# Designing a minibinder for the UPF0434 protein Sthe_1322

The target is the bacterial UPF0434 protein Sthe_1322: MESSGAKPISDDLLEILACPLCKTAVRLEGDRLVCDTCGRRYRIEDGIPIMLIDEAELPEGGPKA

The starting binder is: PSKKERKRKALAILYNTLYAALPGVEGVEPQQEPTEEDMQKLVNLAAKDPELKKKAKKVFDLLGDKLKKYADGDEEFDKMVEKNKKILEA

Here is the predicted structure of the unmutated complex.
Amino acid sequence: MESSGAKPISDDLLEILACPLCKTAVRLEGDRLVCDTCGRRYRIEDGIPIMLIDEAELPEGGPKA
Amino acid sequence: PSKKERKRKALAILYNTLYAALPGVEGVEPQQEPTEEDMQKLVNLAAKDPELKKKAKKVFDLLGDKLKKYADGDEEFDKMVEKNKKILEA
């Protein structure tokens, strides 16, 4: 049985998370939660997803939407 | 950051995480500085639908204690988290 290494958040939490702007699922990429709809990247600090639109990292060249 | 700012950010994170996790709710929107009244409205909406209630409970169960620590033991925040866990448990 495979066990992922030290993930920054649990799979249970990741499964229910969505982009607060787009309400579409986010995916875990390294230590960021990424919305493929708008391209925003949300930080994770001490197991807390920082799901704040104003604090999200924007992709190079600005938001896609 | 001051205790007041930590409480505000903790509330904002919890609110927006909950908002985003609840498909199909109406009359609410993402907010960068939600009030406890805004949070209560969102929790009450989630409690009306068994599936949304499950998701909301997971958010509080998985993040509630972490955010209590982030808010640095703010009494009002702690009470709000525990109150809403009870609502979502019932």

All structures and binding effects here are predicted by computation, not measured in a laboratory.

## 1. T17S and L22H

The binder's Thr17, in helix 1, grazes the target's Leu17, Pro49 and Met51, while its loop residue Leu22 makes a backbone hydrogen bond to target Lys23. How do T17S and L22H affect predicted binding relative to the parent, the best design so far?

It becomes less favorable, so both swaps are dropped. His22 keeps the bond, but Ser17 loses touch with Pro49, and neighboring contacts rearrange. Threonine's methyl group may suit this nonpolar patch, though either swap could be responsible.

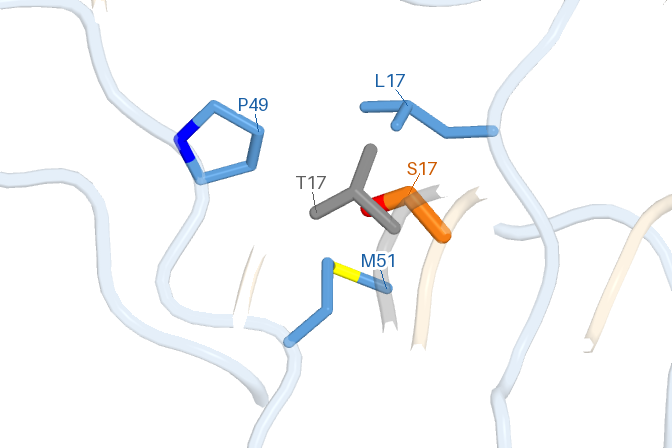
T17S beside target Leu17, Pro49 and Met51, with the old side chain gray, the new one orange and target residues blue. Here and below, any dashes link polar atoms that lie close in one sampled model; the text follows the consensus of the predictions, so the two can differ.

## 2. K9L and G24E

Lys9 in helix 1 rests on target Leu52 and forms a salt bridge with Glu55. Loop residue Gly24 brushes target Lys23. True or false: K9L with G24E would favor binding?

False; predicted binding is essentially unaffected, and the parent stays. Leu9 loses the salt bridge and only skims Leu52, while Glu24 remains marginal. The bridge appears dispensable, unless a new backbone hydrogen bond between binder Pro23 and target Lys23 compensates.

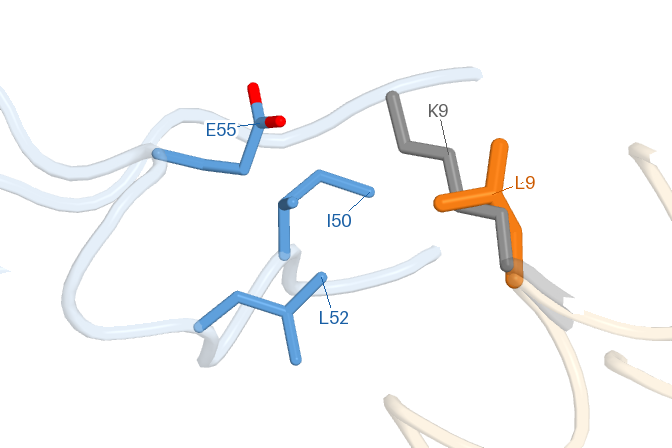
K9L with target Ile50, Leu52 and Glu55.

## 3. Y19D and A21N

In helix 1, Tyr19 lies against target Lys23 and makes a backbone hydrogen bond to it, and Ala21 grazes target Ile16. Would you keep Y19D with A21N or drop it?

Either way, modelled binding hardly shifts, and the parent remains. Asp19 pairs with Lys23, and Asn21 packs against Ile16 and bonds to its backbone. Binder Ala20, however, loses target Ala18 and Pro20, so gains and losses may cancel.

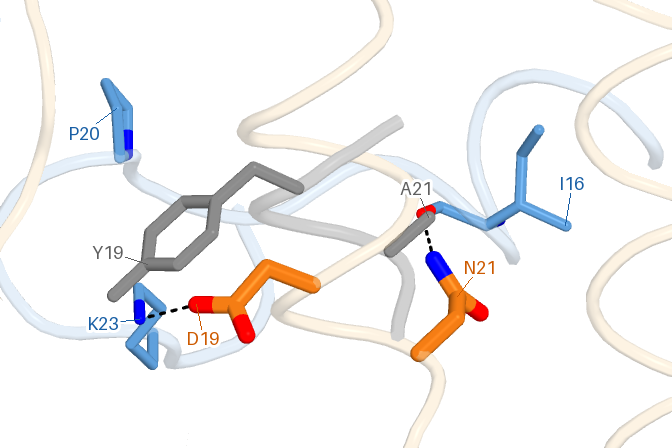
Y19D and A21N with target Ile16, Pro20 and Lys23.

## 4. P23R and V59T

Loop residue Pro23 lightly touches target Lys23, and Val59 in helix 3 sits on target Ile16. Are P23R and V59T likely to harm binding?

No, they are predicted to be neutral and are not adopted. Arg23 skims several target residues without settling, and Thr59, shaped much like valine, retains Ile16. Binder Lys58 gains a salt bridge with Glu15, perhaps offsetting two lost backbone bonds to Lys23.

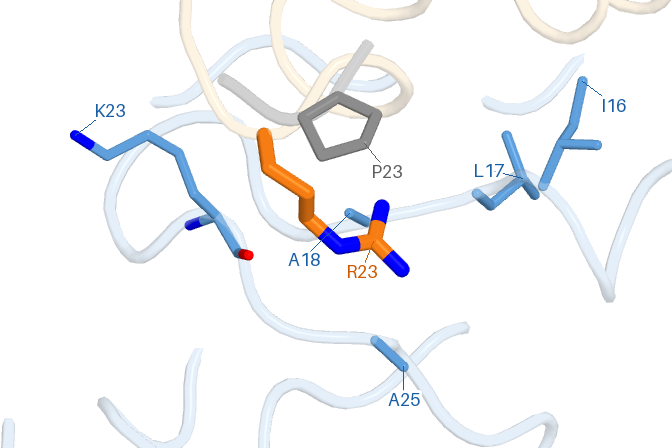
P23R with target Ile16, Leu17, Ala18, Lys23 and Ala25.

## 5. Q32G and K66S

Loop residue Gln32 leans on target Asp54, and Lys66 in helix 3 on Gly47 and Ile48. What would you anticipate from Q32G with K66S?

Essentially no change in computed binding, so the parent stands. Gly32 has no lasting contact, and Ser66 keeps only Ile48. The lost contacts probably contribute little.

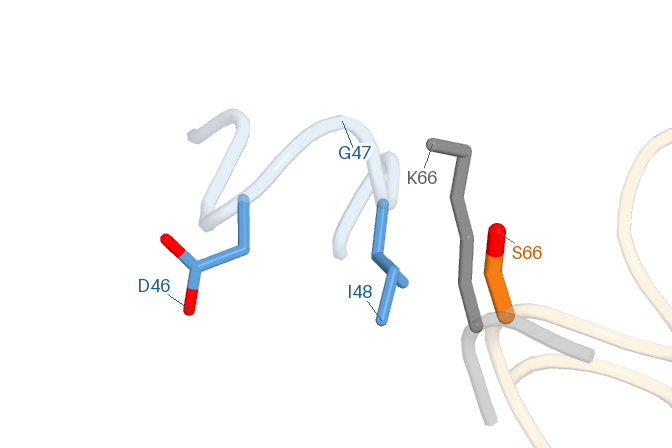
K66S with target Asp46, Gly47 and Ile48.

## 6. Y19F and Q32E

Tyr19 meets target Lys23 through packing and a backbone bond, and Gln32 touches target Asp54. Is the version with Y19F and Q32E a better binder than the parent?

No, they are predicted to be on par, and the swaps are set aside. Phe19 keeps the packing without the bond. Glu32 places a negative charge beside Asp54 at no evident cost, perhaps because a loop can accommodate it.

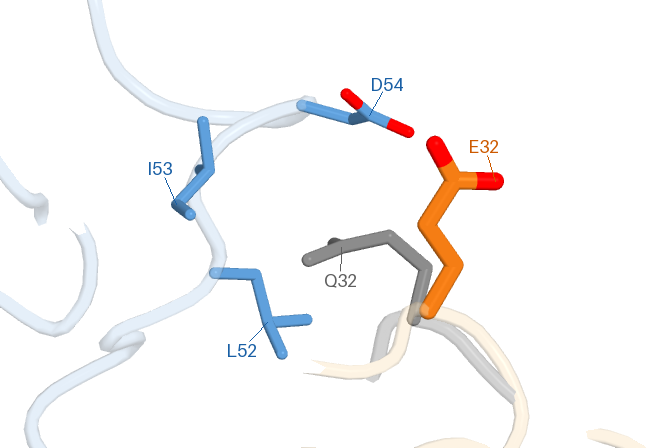
Q32E with target Leu52, Ile53 and Asp54.

## 7. K55R and Y70R

In helix 3, Lys55 grazes target Ile16 and Tyr70 grazes target Ile48. What do K55R and Y70R do to the favorability of binding?

It goes up in the prediction, and this design becomes the parent. Arg55 packs against Ile16 and hydrogen-bonds to its backbone. Arg70 lies on Ile48 and forms a salt bridge with Glu45. Arginine plausibly suits both sites because its long stem covers a nonpolar residue while its tip reaches a polar partner.

Helix 1 also adjusts: Thr17 bonds to the backbone of target Pro49, and Ile13 trades Ile48 and Leu52 for Ile50. Neither swap can be credited alone.

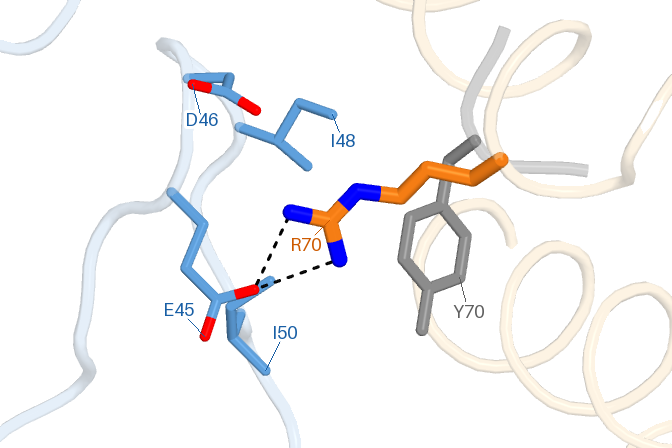
Y70R with target Glu45, Asp46, Ile48 and Ile50.

## 8. P23M and Q32A

In this parent, Pro23 rests on target Ala18 and Gln32 on target Asp54. True or false: P23M with Q32A would favor binding?

False; modelled binding stays about level, and neither swap is kept. Met23 takes over the Ala18 contact, while Ala32 only brushes Asp54. The longer methionine apparently finds nothing extra to grip.

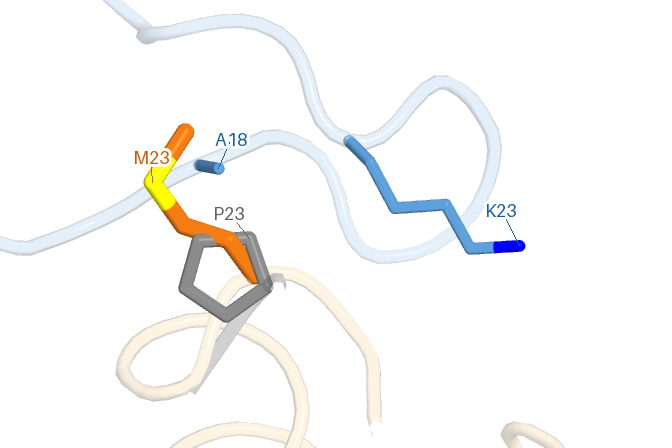
P23M with target Ala18 and Lys23.

## 9. P23K and Q32N

The same loop residues, Pro23 on target Ala18 and Gln32 on target Asp54, now undergo P23K and Q32N. Would you keep this variant?

It makes little difference to predicted binding, so the parent continues. The new lysine still touches Ala18, and Asn32 hydrogen-bonds to Asp54, while binder Arg55 loses its bond to Ile16. Both loop positions seem tolerant.

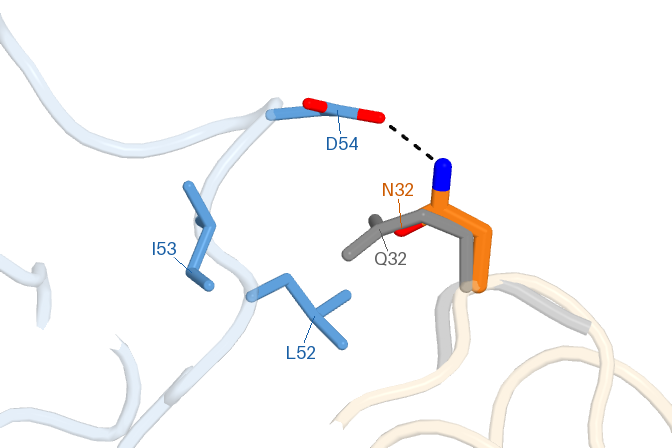
Q32N with target Leu52, Ile53 and Asp54.

## 10. N16L and A20G

In helix 1, Asn16 lies against target Met51 and Leu52. Ala20 touches Met51 and shares a backbone-to-backbone hydrogen bond with target Ala18. Are N16L and A20G likely to be harmful?

No, the pair is computed to be neutral and is left behind. Leu16 adds target Pro20 to its contacts, but Gly20 makes only glancing ones, and Thr17 loses its hold on Pro49 and Met51. Extra nonpolar packing may balance those losses.

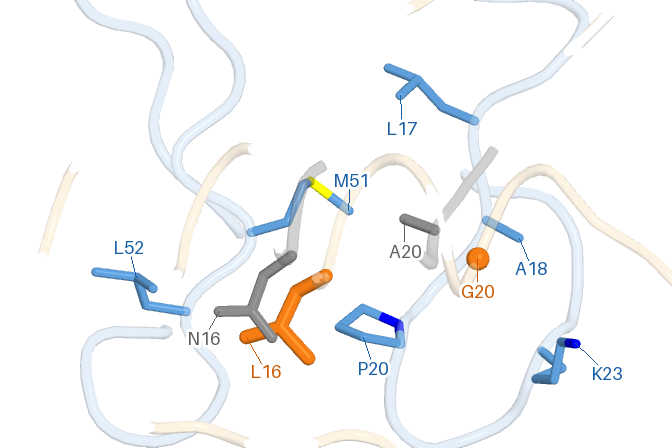
N16L and A20G with target Ala18, Pro20, Lys23, Met51 and Leu52.

## 11. L18V and Q32K

Leu18 in helix 1 has no consistent target contact, and Gln32 rests on target Asp54. What outcome would you expect from L18V with Q32K?

A predicted improvement, making this the new parent. The contacts do not explain it: Val18 stays off the target, Lys32 only grazes Asp54, and Asn16 loses Met51. A positive charge near Asp54 could help, as could altered packing within the binder.

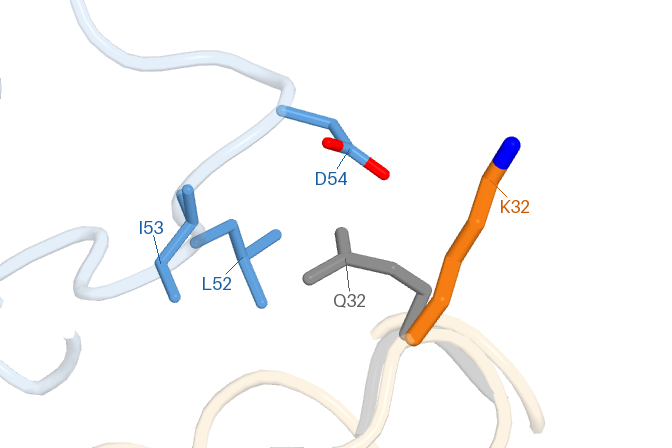
Q32K with target Leu52, Ile53 and Asp54.

## 12. T17L, K32E, R55K and R70Y

Thr17 touches target Met51, Lys32 grazes Asp54, Arg55 rests on Ile16, and Arg70 engages Glu45 and Ile48. Do T17L, K32E, R55K and R70Y give a better binder?

No, a poorer one by prediction, and the swaps are discarded. The new leucine touches target Leu17, Pro49 and Met51, and Lys55 retains Ile16, but Glu32 sits near a like charge and Tyr70 loses steady contact. Undoing step 7 is a plausible cause, although leucine may also fit less well than threonine.

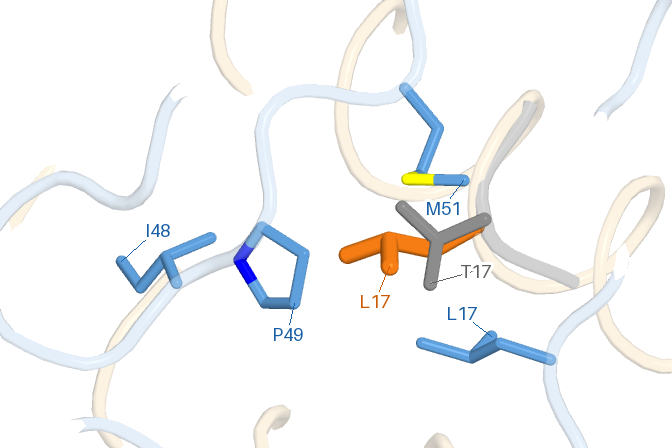
T17L with target Leu17, Ile48, Pro49 and Met51.

## 13. R8A, K9R, L67M and A90S

Arg8 in helix 1 and the terminal Ala90 make no lasting target contact. Lys9 touches target Leu52 and pairs with Glu55, near the like charge of Arg43. Leu67 in helix 3 sits on target Ile48. How do R8A, K9R, L67M and A90S affect binding?

It becomes more favorable in the model, and all four carry forward. Arg9 keeps both charged neighbors but loses Leu52, Met67 retains Ile48, and Ala8 and Ser90 stay clear. Binder Asn16 and Tyr19 regain packing on Met51 and Lys23, respectively. Subtly better seating is possible, but no contact clearly explains the gain.

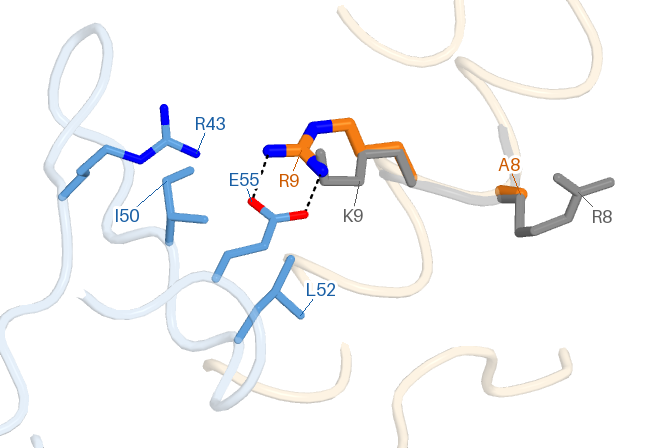
K9R and R8A with target Arg43, Ile50, Leu52 and Glu55.

## 14. R9K, K32E, L62K and L63T

Arg9 pairs with target Glu55, and Lys32 brushes Asp54. In helix 3, Leu62 covers target Asp12 and Leu13, while Leu63 covers Leu13, Ile48 and Pro49. True or false: R9K, K32E, L62K and L63T together would favor binding?

False; they are predicted to weaken it, so the parent holds. Lys9 keeps its salt bridge, Lys62 adds one with Asp12, and Glu32 approaches the negative Asp54. Thr63 only grazes Leu13. Losing leucine's cover over this hydrophobic patch is a likely cost, though it is not tested alone.

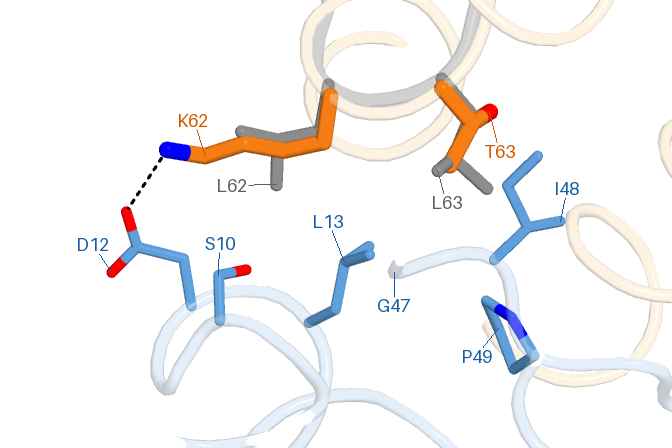
L62K and L63T with target Asp12, Leu13, Ile48 and Pro49.

## 15. R9K, A20L, L62Q and M67L

Arg9 pairs with target Glu55, Ala20 bonds to Ala18 and touches Met51, Leu62 covers Asp12 and Leu13, and Met67 rests on Ile48. Would you keep R9K, A20L, L62Q and M67L?

Drop them; predicted binding suffers greatly. Lys9 and Leu67 preserve their contacts, and Gln62 bonds to target Ser10 while still touching Leu13. Leu20 reaches target Pro20, Lys23 and Met51 but loses the Ala18 bond, and binder Ile13, Asn16 and Thr17 each lose an interaction. The bulkier residue may wedge helix 1 out of place.

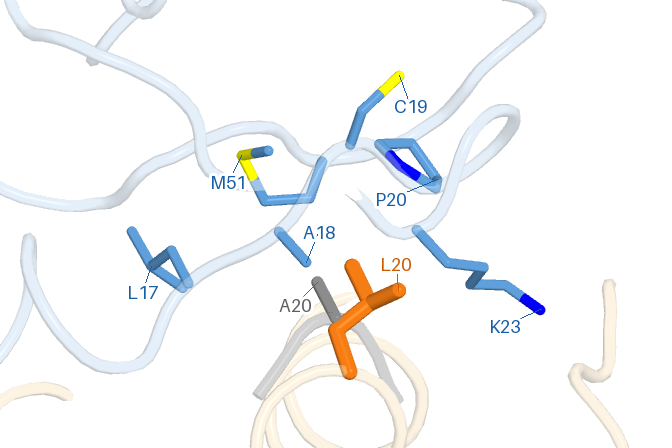
A20L with target Ala18, Pro20, Lys23 and Met51.

## 16. A20N and L62R

Ala20 again starts against target Ala18 and Met51, and Leu62 against Asp12 and Leu13. Are A20N and L62R likely to be harmful?

Yes, the predicted loss is large, and both are rejected. Arg62 bonds to Ser10 and pairs with Asp12, yet Asn20 touches only target Pro20. The backbone bonds to Ala18 and Pro49 disappear, along with three binder residues' packing on Met51. As in step 15, crowding at position 20 seems likely, although a polar residue at 62 may share the blame.

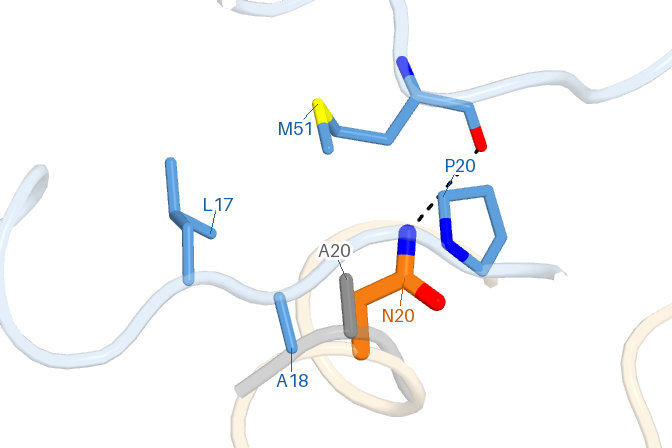
A20N with target Leu17, Ala18, Pro20 and Met51.

## The best design

The design from step 13 is the best overall, with a confidently modelled interface and far better predicted binding than the start. It carries R8A, K9R, L18V, Q32K, K55R, L67M, Y70R and A90S.

Its sequence is: PSKKERKARALAILYNTVYAALPGVEGVEPQKEPTEEDMQKLVNLAAKDPELKKRAKKVFDLLGDKMKKRADGDEEFDKMVEKNKKILES

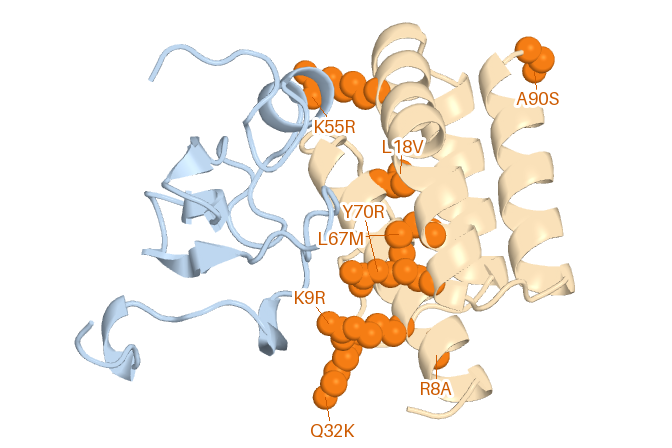
The final complex, with the target pale blue, the binder pale orange and side chains that differ from the start as orange spheres.

## What this target wants

The predictions favor a close-fitting helix 1. Binder Ile13 and Asn16 cover the target's Ile50 to Leu52 stretch, Thr17 bonds to the Pro49 backbone, and a small residue at 20 leaves room to bond with Ala18.

On helix 3, they favor nonpolar side chains at 62, 63 and 67 over the patch formed by target Leu13, Ile48 and Pro49. Arginines at 55 and 70 flank it, combining packing with polar bonds to Ile16 and Glu45. Binder positions 19, 23 and 32 tolerate variety, though Lys32 arrives in a favored pair.

Since swaps always come in groups, the cautions are inferences: avoid enlarging Ala20, replacing Thr17, or trading the leucines at 62 and 63 for polar residues, even when that adds a salt bridge.